Interviewer: A loop glutamate, hydrogen-bonded by both antibody chains in the starting model, marks this site on a MIP18 family-like domain-containing protein from Sulfurihydrogenibium.

The target is: MVQKIYEIMKDIYDPEIPLNFVDLGLIKSITLNGNEVNIVMTLTSPECPLKDVIVQNIQNRILSEIENVEKVNIYFDFTKVWTASDISKEGREKLKKLGWNL

The starting Fv, numbered sequentially along each chain, is: VH: QVKLVESGGGVVQPGRSLRLSCEASGFSVRDFSMHWVRQAPGKGLEWVAVIWYGADITYYADSVKGRFTISRDNSKNTVFMQMDSLRAEDTAVYYCHRGNHYLDGAFDYWGQGTLVTVSS VL: DIQMTQSPSTLSASVGDRVTITCRASQSISNYLAWYQQKAGKAPKLLIYKASNLYSGVPSRFSGSGSETDFTLTISSLQPDDVATYYCQQSKSYPRTFGQGTKVEIK

Structure prediction before any mutation:
Amino acid sequence: MVQKIYEIMKDIYDPEIPLNFVDLGLIKSITLNGNEVNIVMTLTSPECPLKDVIVQNIQNRILSEIENVEKVNIYFDFTKVWTASDISKEGREKLKKLGWNL
Amino acid sequence: QVKLVESGGGVVQPGRSLRLSCEASGFSVRDFSMHWVRQAPGKGLEWVAVIWYGADITYYADSVKGRFTISRDNSKNTVFMQMDSLRAEDTAVYYCHRGNHYLDGAFDYWGQGTLVTVSS
Amino acid sequence: DIQMTQSPSTLSASVGDRVTITCRASQSISNYLAWYQQKAGKAPKLLIYKASNLYSGVPSRFSGSGSETDFTLTISSLQPDDVATYYCQQSKSYPRTFGQGTKVEIK
Repeated sequence: MVQKIYEIMKDIYDPEIPLNFVDLGLIKSITLNGNEVNIVMTLTSPECPLKDVIVQNIQNRILSEIENVEKVNIYFDFTKVWTASDISKEGREKLKKLGWNL
Repeated sequence: QVKLVESGGGVVQPGRSLRLSCEASGFSVRDFSMHWVRQAPGKGLEWVAVIWYGADITYYADSVKGRFTISRDNSKNTVFMQMDSLRAEDTAVYYCHRGNHYLDGAFDYWGQGTLVTVSS
Repeated sequence: DIQMTQSPSTLSASVGDRVTITCRASQSISNYLAWYQQKAGKAPKLLIYKASNLYSGVPSRFSGSGSETDFTLTISSLQPDDVATYYCQQSKSYPRTFGQGTKVEIK
């Protein structure tokens, strides 16, 4: 179950660049409590104007693709400041192949 | 009220450099992907460059790749474009934009632009 | 790169006429298409986003339709204030690309 949720997160992309949230280094943990999924994650900034769009997309994808999930809770943890060094090696290589400068 | 003010244009010889500035107000350049688009006199619009909202991760049109550098200074709420090895083909009005994800990346606010003329 | 091809390049019509401008993408862009109006000597203005959504403050005589590769901007009753060049732009992928423009004139 948790691994299936991670695979779903690998298919959810940033609105602007072709990089999923796992490769961005945004996901801290995924846990289950009964029929509820709990995701602890960060963003590139605490003031990201897309926060609500991101939450809605994650919730919709998980609820539609996993039958026994009734609720998806997203908790933001900004105690560690995200930097571009948090992007995975795979993520950086994908962006470079597509022509992005890091 | 969202406002973008481009500056730094001028007349330069081929091979020289210019630095364009785009001062924003009414929003933070830290929170939006910022773009440059240009329009040669009497011609259409050409997208030039973007700097991603999350970090200083950039992408360029092939016509300027390796010669132009987009950057920003969040403390000044300003976007820059350093233009090196300028060519006659770079003659254009340059517009700065913010990307708006709620509009699927459409450019809702346009400044007046700054004219760059490259001629001998 | 996704190429955007507009037609016609120039269009002349009378006040009150229905005007249509088309834009074709070289590959599917879903509904990631915007239309802009540019009057002579001015910066462009956004008219339509997401192929069919009218931007705030744009007159209701403007409308957009289409998806995937074929898109249309319609002016239901051409007015003198609509004399301008119109551009489509895709926002599906980078680089962002524009159509070459359609100049609308009054006879």

What surrounds that glutamate?

Designer: Target E16 lies near D14, between a patch formed by P49, L50 and V53 and another around W100. Heavy W52 nestles against D14, E16, I17, L24, T44 and W82. Nothing here has been made or assayed, so every structure and outcome is a prediction.

Interviewer: What does heavy Y59L do?

Designer: It ranks about level with the starting design, which remains the parent. Leucine covers target G99 and W100 as tyrosine does, suggesting that this contact needs no aromatic ring.

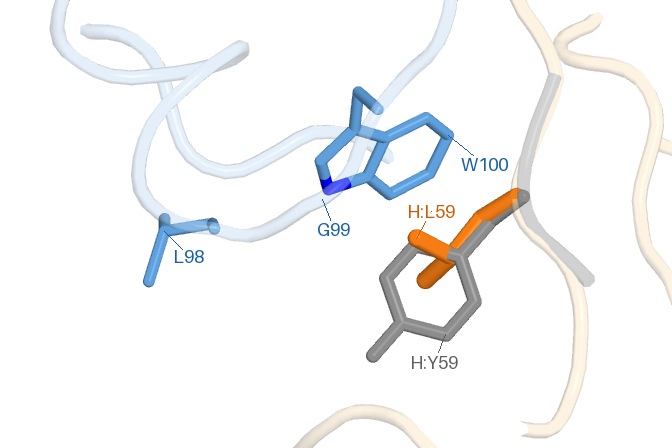
Heavy Y59L beside target L98, G99 and W100, with the old side chain gray, the new one orange and target residues blue. Throughout, dashed lines are the polar contacts of just the one model drawn; only those that persist from model to model count as bonds in the text.

Interviewer: And heavy Y53R?

Designer: That comes out ahead in the prediction and becomes the parent. Tyrosine hydrogen-bonds to target D14, whereas arginine forms salt bridges with both D14 and E16 and still touches L50. Pairing a positive charge with both acids probably outweighs the loss of light Y94's hydrogen bond to E16.

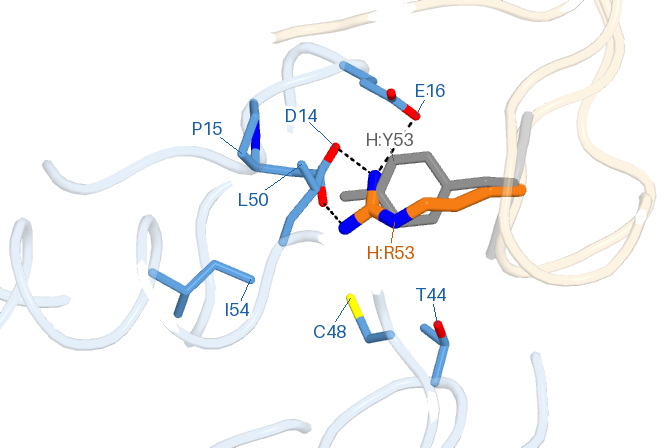
Heavy Y53R with target D14, E16 and L50.

Interviewer: How does heavy G54P fare?

Designer: It scores far below the parent, with no reliable pose. Glycine only grazes target T44 and W82, but proline restricts the backbone and may distort the CDR-H2 turn.

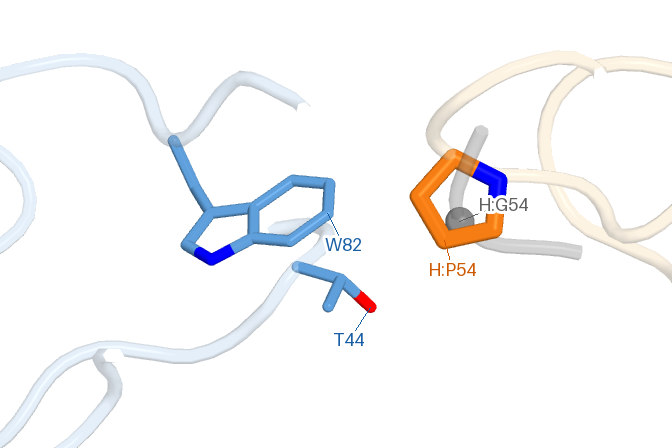
Heavy G54P near target T44 and W82.

Interviewer: What about heavy D31L/G54L?

Designer: The modelled interaction gets much weaker. Leucine at 31 still meets target E47 and P49 but loses aspartate's hydrogen bond to S45. Leucine at 54 reaches T44 and S45, while heavy I57 leaves L95. Either the lost bond or a crowded turn could be responsible.

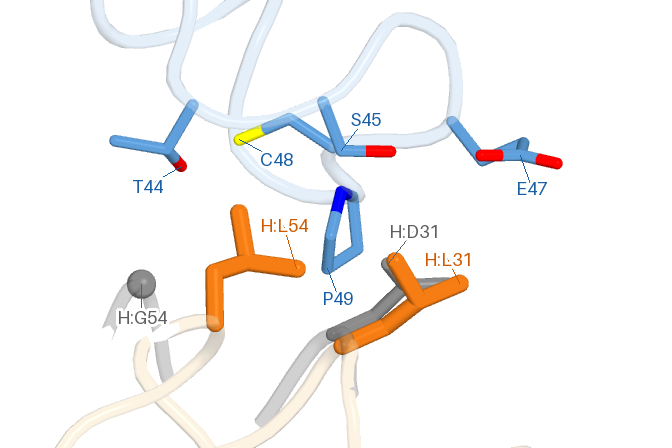
Heavy D31L/G54L among target T44, S45, E47 and P49.

Interviewer: What happens with heavy S33R?

Designer: It is computed to be highly unfavorable, and its placement is uncertain. Serine in this CDR-H1 position hydrogen-bonds to target E16. Arginine offers a complementary charge, but is probably too long for the space.

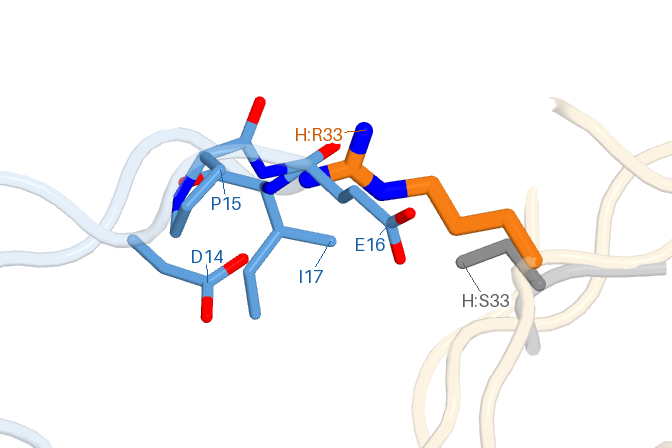
Heavy S33R, laid onto the parent's pose, near target D14, P15, E16 and I17.

Interviewer: Where does heavy D31N/F32Y land?

Designer: It ranks higher, and both mutations carry forward. Asparagine keeps the bond to target S45 and the contacts with E47 and P49, tyrosine rests on P49 as phenylalanine does, and heavy I57 gains L102. Removing a negative charge beside E47 may help, though neither mutation is seen alone.

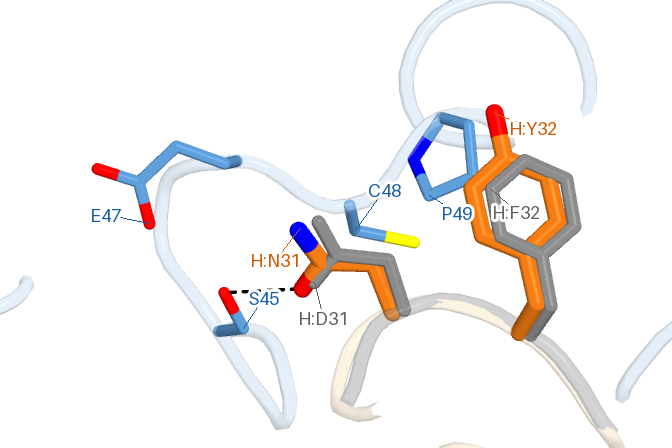
Heavy D31N/F32Y with target S45, E47 and P49.

Interviewer: And heavy Y32F/G54D?

Designer: This variant falls far behind in the prediction. The ring at 32 stays on target P49 and the aspartate touches S45, but heavy W52 loses its bond to D14, and heavy I57 parts from L95 and L102. Every replacement of heavy G54 so far accompanies a steep drop, suggesting that the turn needs glycine.

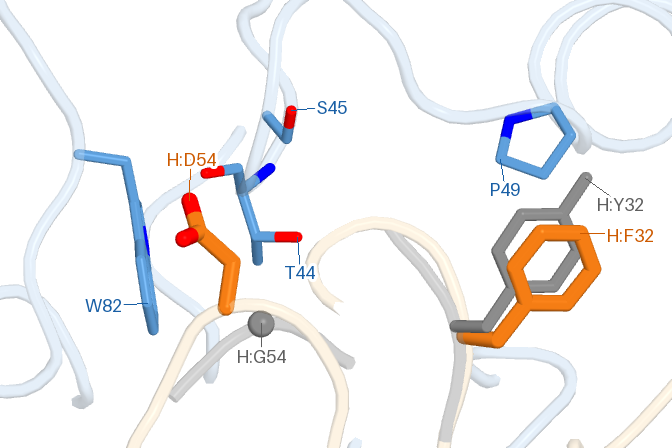
Heavy Y32F/G54D near target T44, S45, P49 and W82.

Interviewer: What comes of heavy Y32W with light Y94L?

Designer: The ranking hardly moves, so the parent stays. Tryptophan takes over tyrosine's contact with target P49, and leucine in CDR-L3 does the same at W100. Both positions seem to accept other hydrophobic shapes, unless opposing effects cancel.

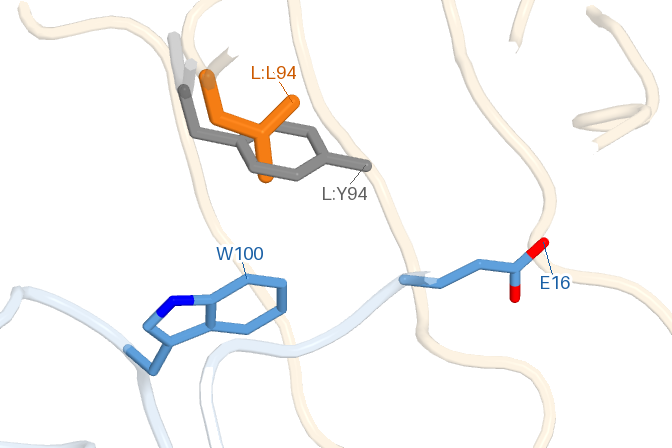
Light Y94L beside target E16 and W100.

Interviewer: How about heavy A55V?

Designer: It ranks much lower. Valine adds target A84 to alanine's contact with W82, but heavy S33 loses its bond to E16, and heavy W52 leaves D14, picking up P18 and W100. The extra bulk apparently shifts the antibody off the acidic loop.

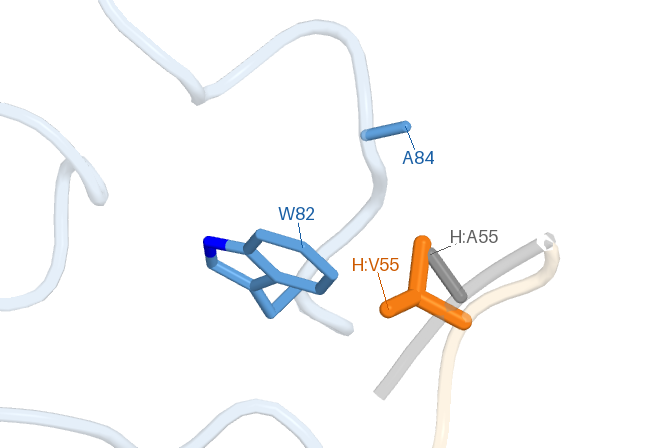
Heavy A55V against target W82 and A84.

Interviewer: What do heavy R53H/Y102M bring?

Designer: The pair scores well below the parent. Histidine, shorter and mostly uncharged, trades both salt bridges for a hydrogen bond to target T44. Methionine in CDR-H3 keeps L50 but gives up V53 and tyrosine's bond to the P49 backbone. Both losses may contribute.

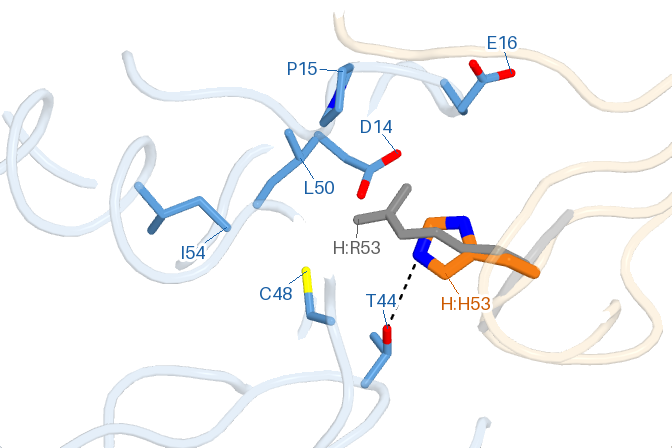
Heavy R53H with target D14, E16, T44 and L50.

Interviewer: And heavy R53K/Y59F?

Designer: They are computed to be strongly unfavorable. Lysine retains both salt bridges but loses target L50, while phenylalanine keeps G99 and W100. Heavy N31, W52 and A55 also shed contacts. Since position 59 tolerates leucine, I suspect the lysine, which lacks arginine's broad, flat end, though the pair can't prove it.

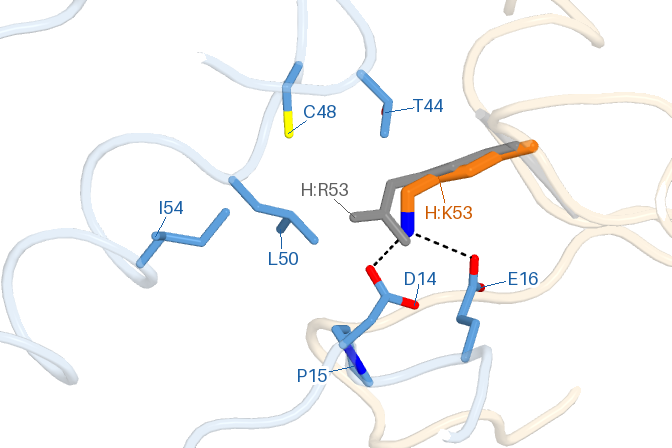
Heavy R53K with target D14, E16 and L50.

Interviewer: What is the result for heavy N31Q/Y59H?

Designer: The modelled interaction weakens. The longer glutamine loses target S45 and P49 and only brushes E47. Histidine stays on G99 and W100 and adds a hydrogen bond to the G99 backbone. The poorer fit at 31 is a plausible cause.

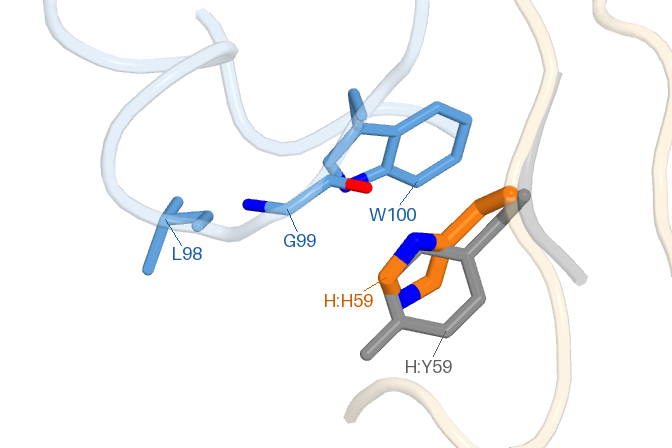
Heavy Y59H beside target L98, G99 and W100.

Interviewer: What about heavy T58Q with light Y94F?

Designer: That variant comes out behind in the prediction. Glutamine keeps threonine's backbone-to-backbone bond with target N101 and adds another bond to that residue, while phenylalanine stays on W100. These contacts don't explain the decline.

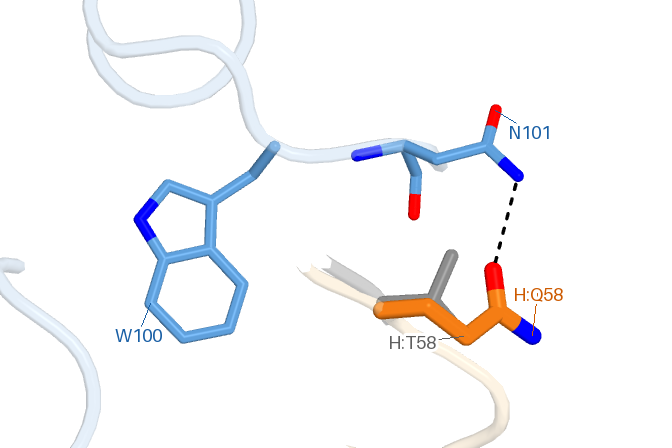
Heavy T58Q near target W100 and N101.

Interviewer: How does heavy S33T/G105I do?

Designer: It scores above the parent and replaces it. Threonine preserves the hydrogen bond to target E16. In CDR-H3, isoleucine reaches V53, where glycine makes no lasting contact. Heavy N100 gains a bond to E16, though heavy H101 leaves P15 and L50. The new hydrophobic contact may help, but the credit can't be divided.

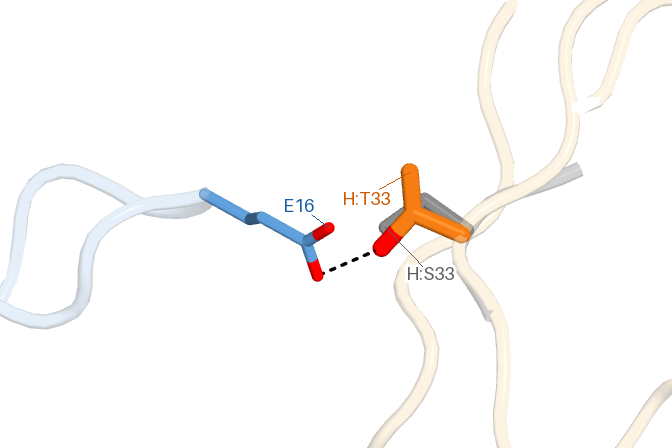
Heavy S33T beside target E16.

Interviewer: And heavy N31L/T33K?

Designer: This ranks far lower, and no trustworthy pose emerges. The parent's residues hydrogen-bond to target S45 and E16, respectively. Leucine's side chain cannot make such a bond, and lysine, like arginine, is probably too long for position 33.

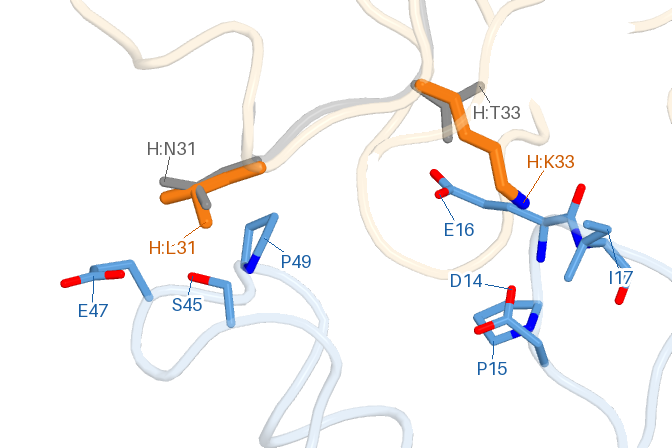
Heavy N31L/T33K, laid onto the parent's pose, near target E16, S45, E47 and P49.

Interviewer: What does heavy I57P/T58E give?

Designer: It is computed to be very unfavorable, with no dependable pose to inspect. In the parent, isoleucine lies against target I17, L95 and W100, and threonine's backbone pairs with N101. Proline could disturb both, though the glutamate may share the blame.

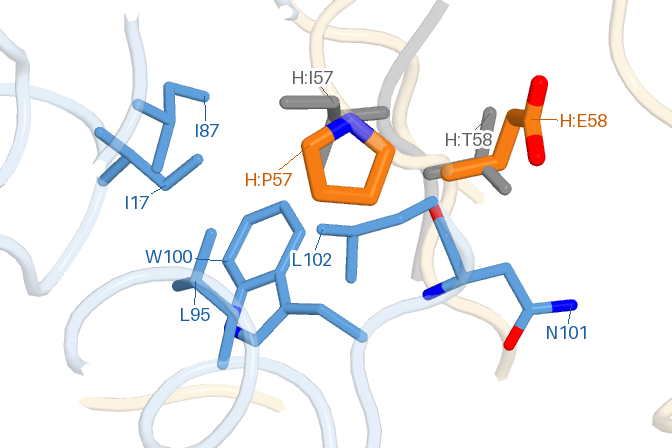
Heavy I57P/T58E, laid onto the parent's pose, near target I17, L95, W100 and N101.

Interviewer: Which design is best overall?

Designer: The one carrying heavy D31N/F32Y/S33T/Y53R/G105I, with the light chain unchanged. It ranks far above the start, and its predicted interface is confident.

Its sequence is: VH: QVKLVESGGGVVQPGRSLRLSCEASGFSVRNYTMHWVRQAPGKGLEWVAVIWRGADITYYADSVKGRFTISRDNSKNTVFMQMDSLRAEDTAVYYCHRGNHYLDIAFDYWGQGTLVTVSS VL: DIQMTQSPSTLSASVGDRVTITCRASQSISNYLAWYQQKAGKAPKLLIYKASNLYSGVPSRFSGSGSETDFTLTISSLQPDDVATYYCQQSKSYPRTFGQGTKVEIK

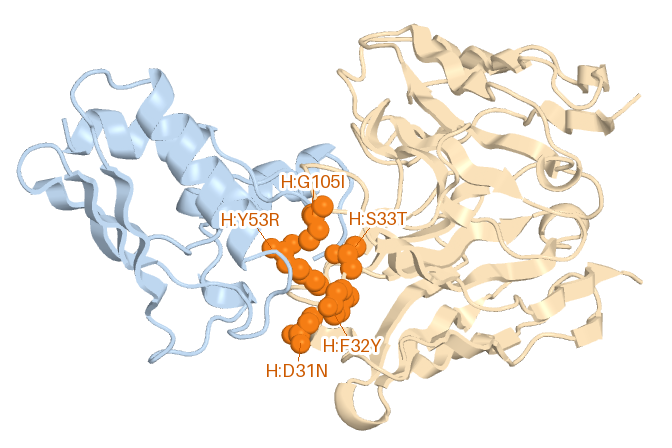
The final complex, with the target pale blue, the binder pale orange and side chains that differ from the start as orange spheres.

Interviewer: So what does this target want from a binder?

Designer: The predictions favor arginine at heavy 53 across target D14 and E16, with heavy W52 seated alongside. Target E16 also takes hydrogen bonds from heavy N100, Y102 and a small hydroxyl side chain at heavy 33. Near target S45 and E47, they favor a short, neutral hydrogen-bonding residue at heavy 31, with a ring at 32 on P49.

Hydrophobic side chains suit the flanks: heavy L103 and I105 on target V53, and heavy V50, I57, Y59 and light Y94 around W100, with heavy T58's backbone paired to N101. The models argue against replacing heavy G54, enlarging heavy A55, putting long basic residues at heavy 33 or, less certainly, proline at heavy 57. Added contacts do not reliably strengthen predicted binding, especially when the hold on D14 and E16 slips.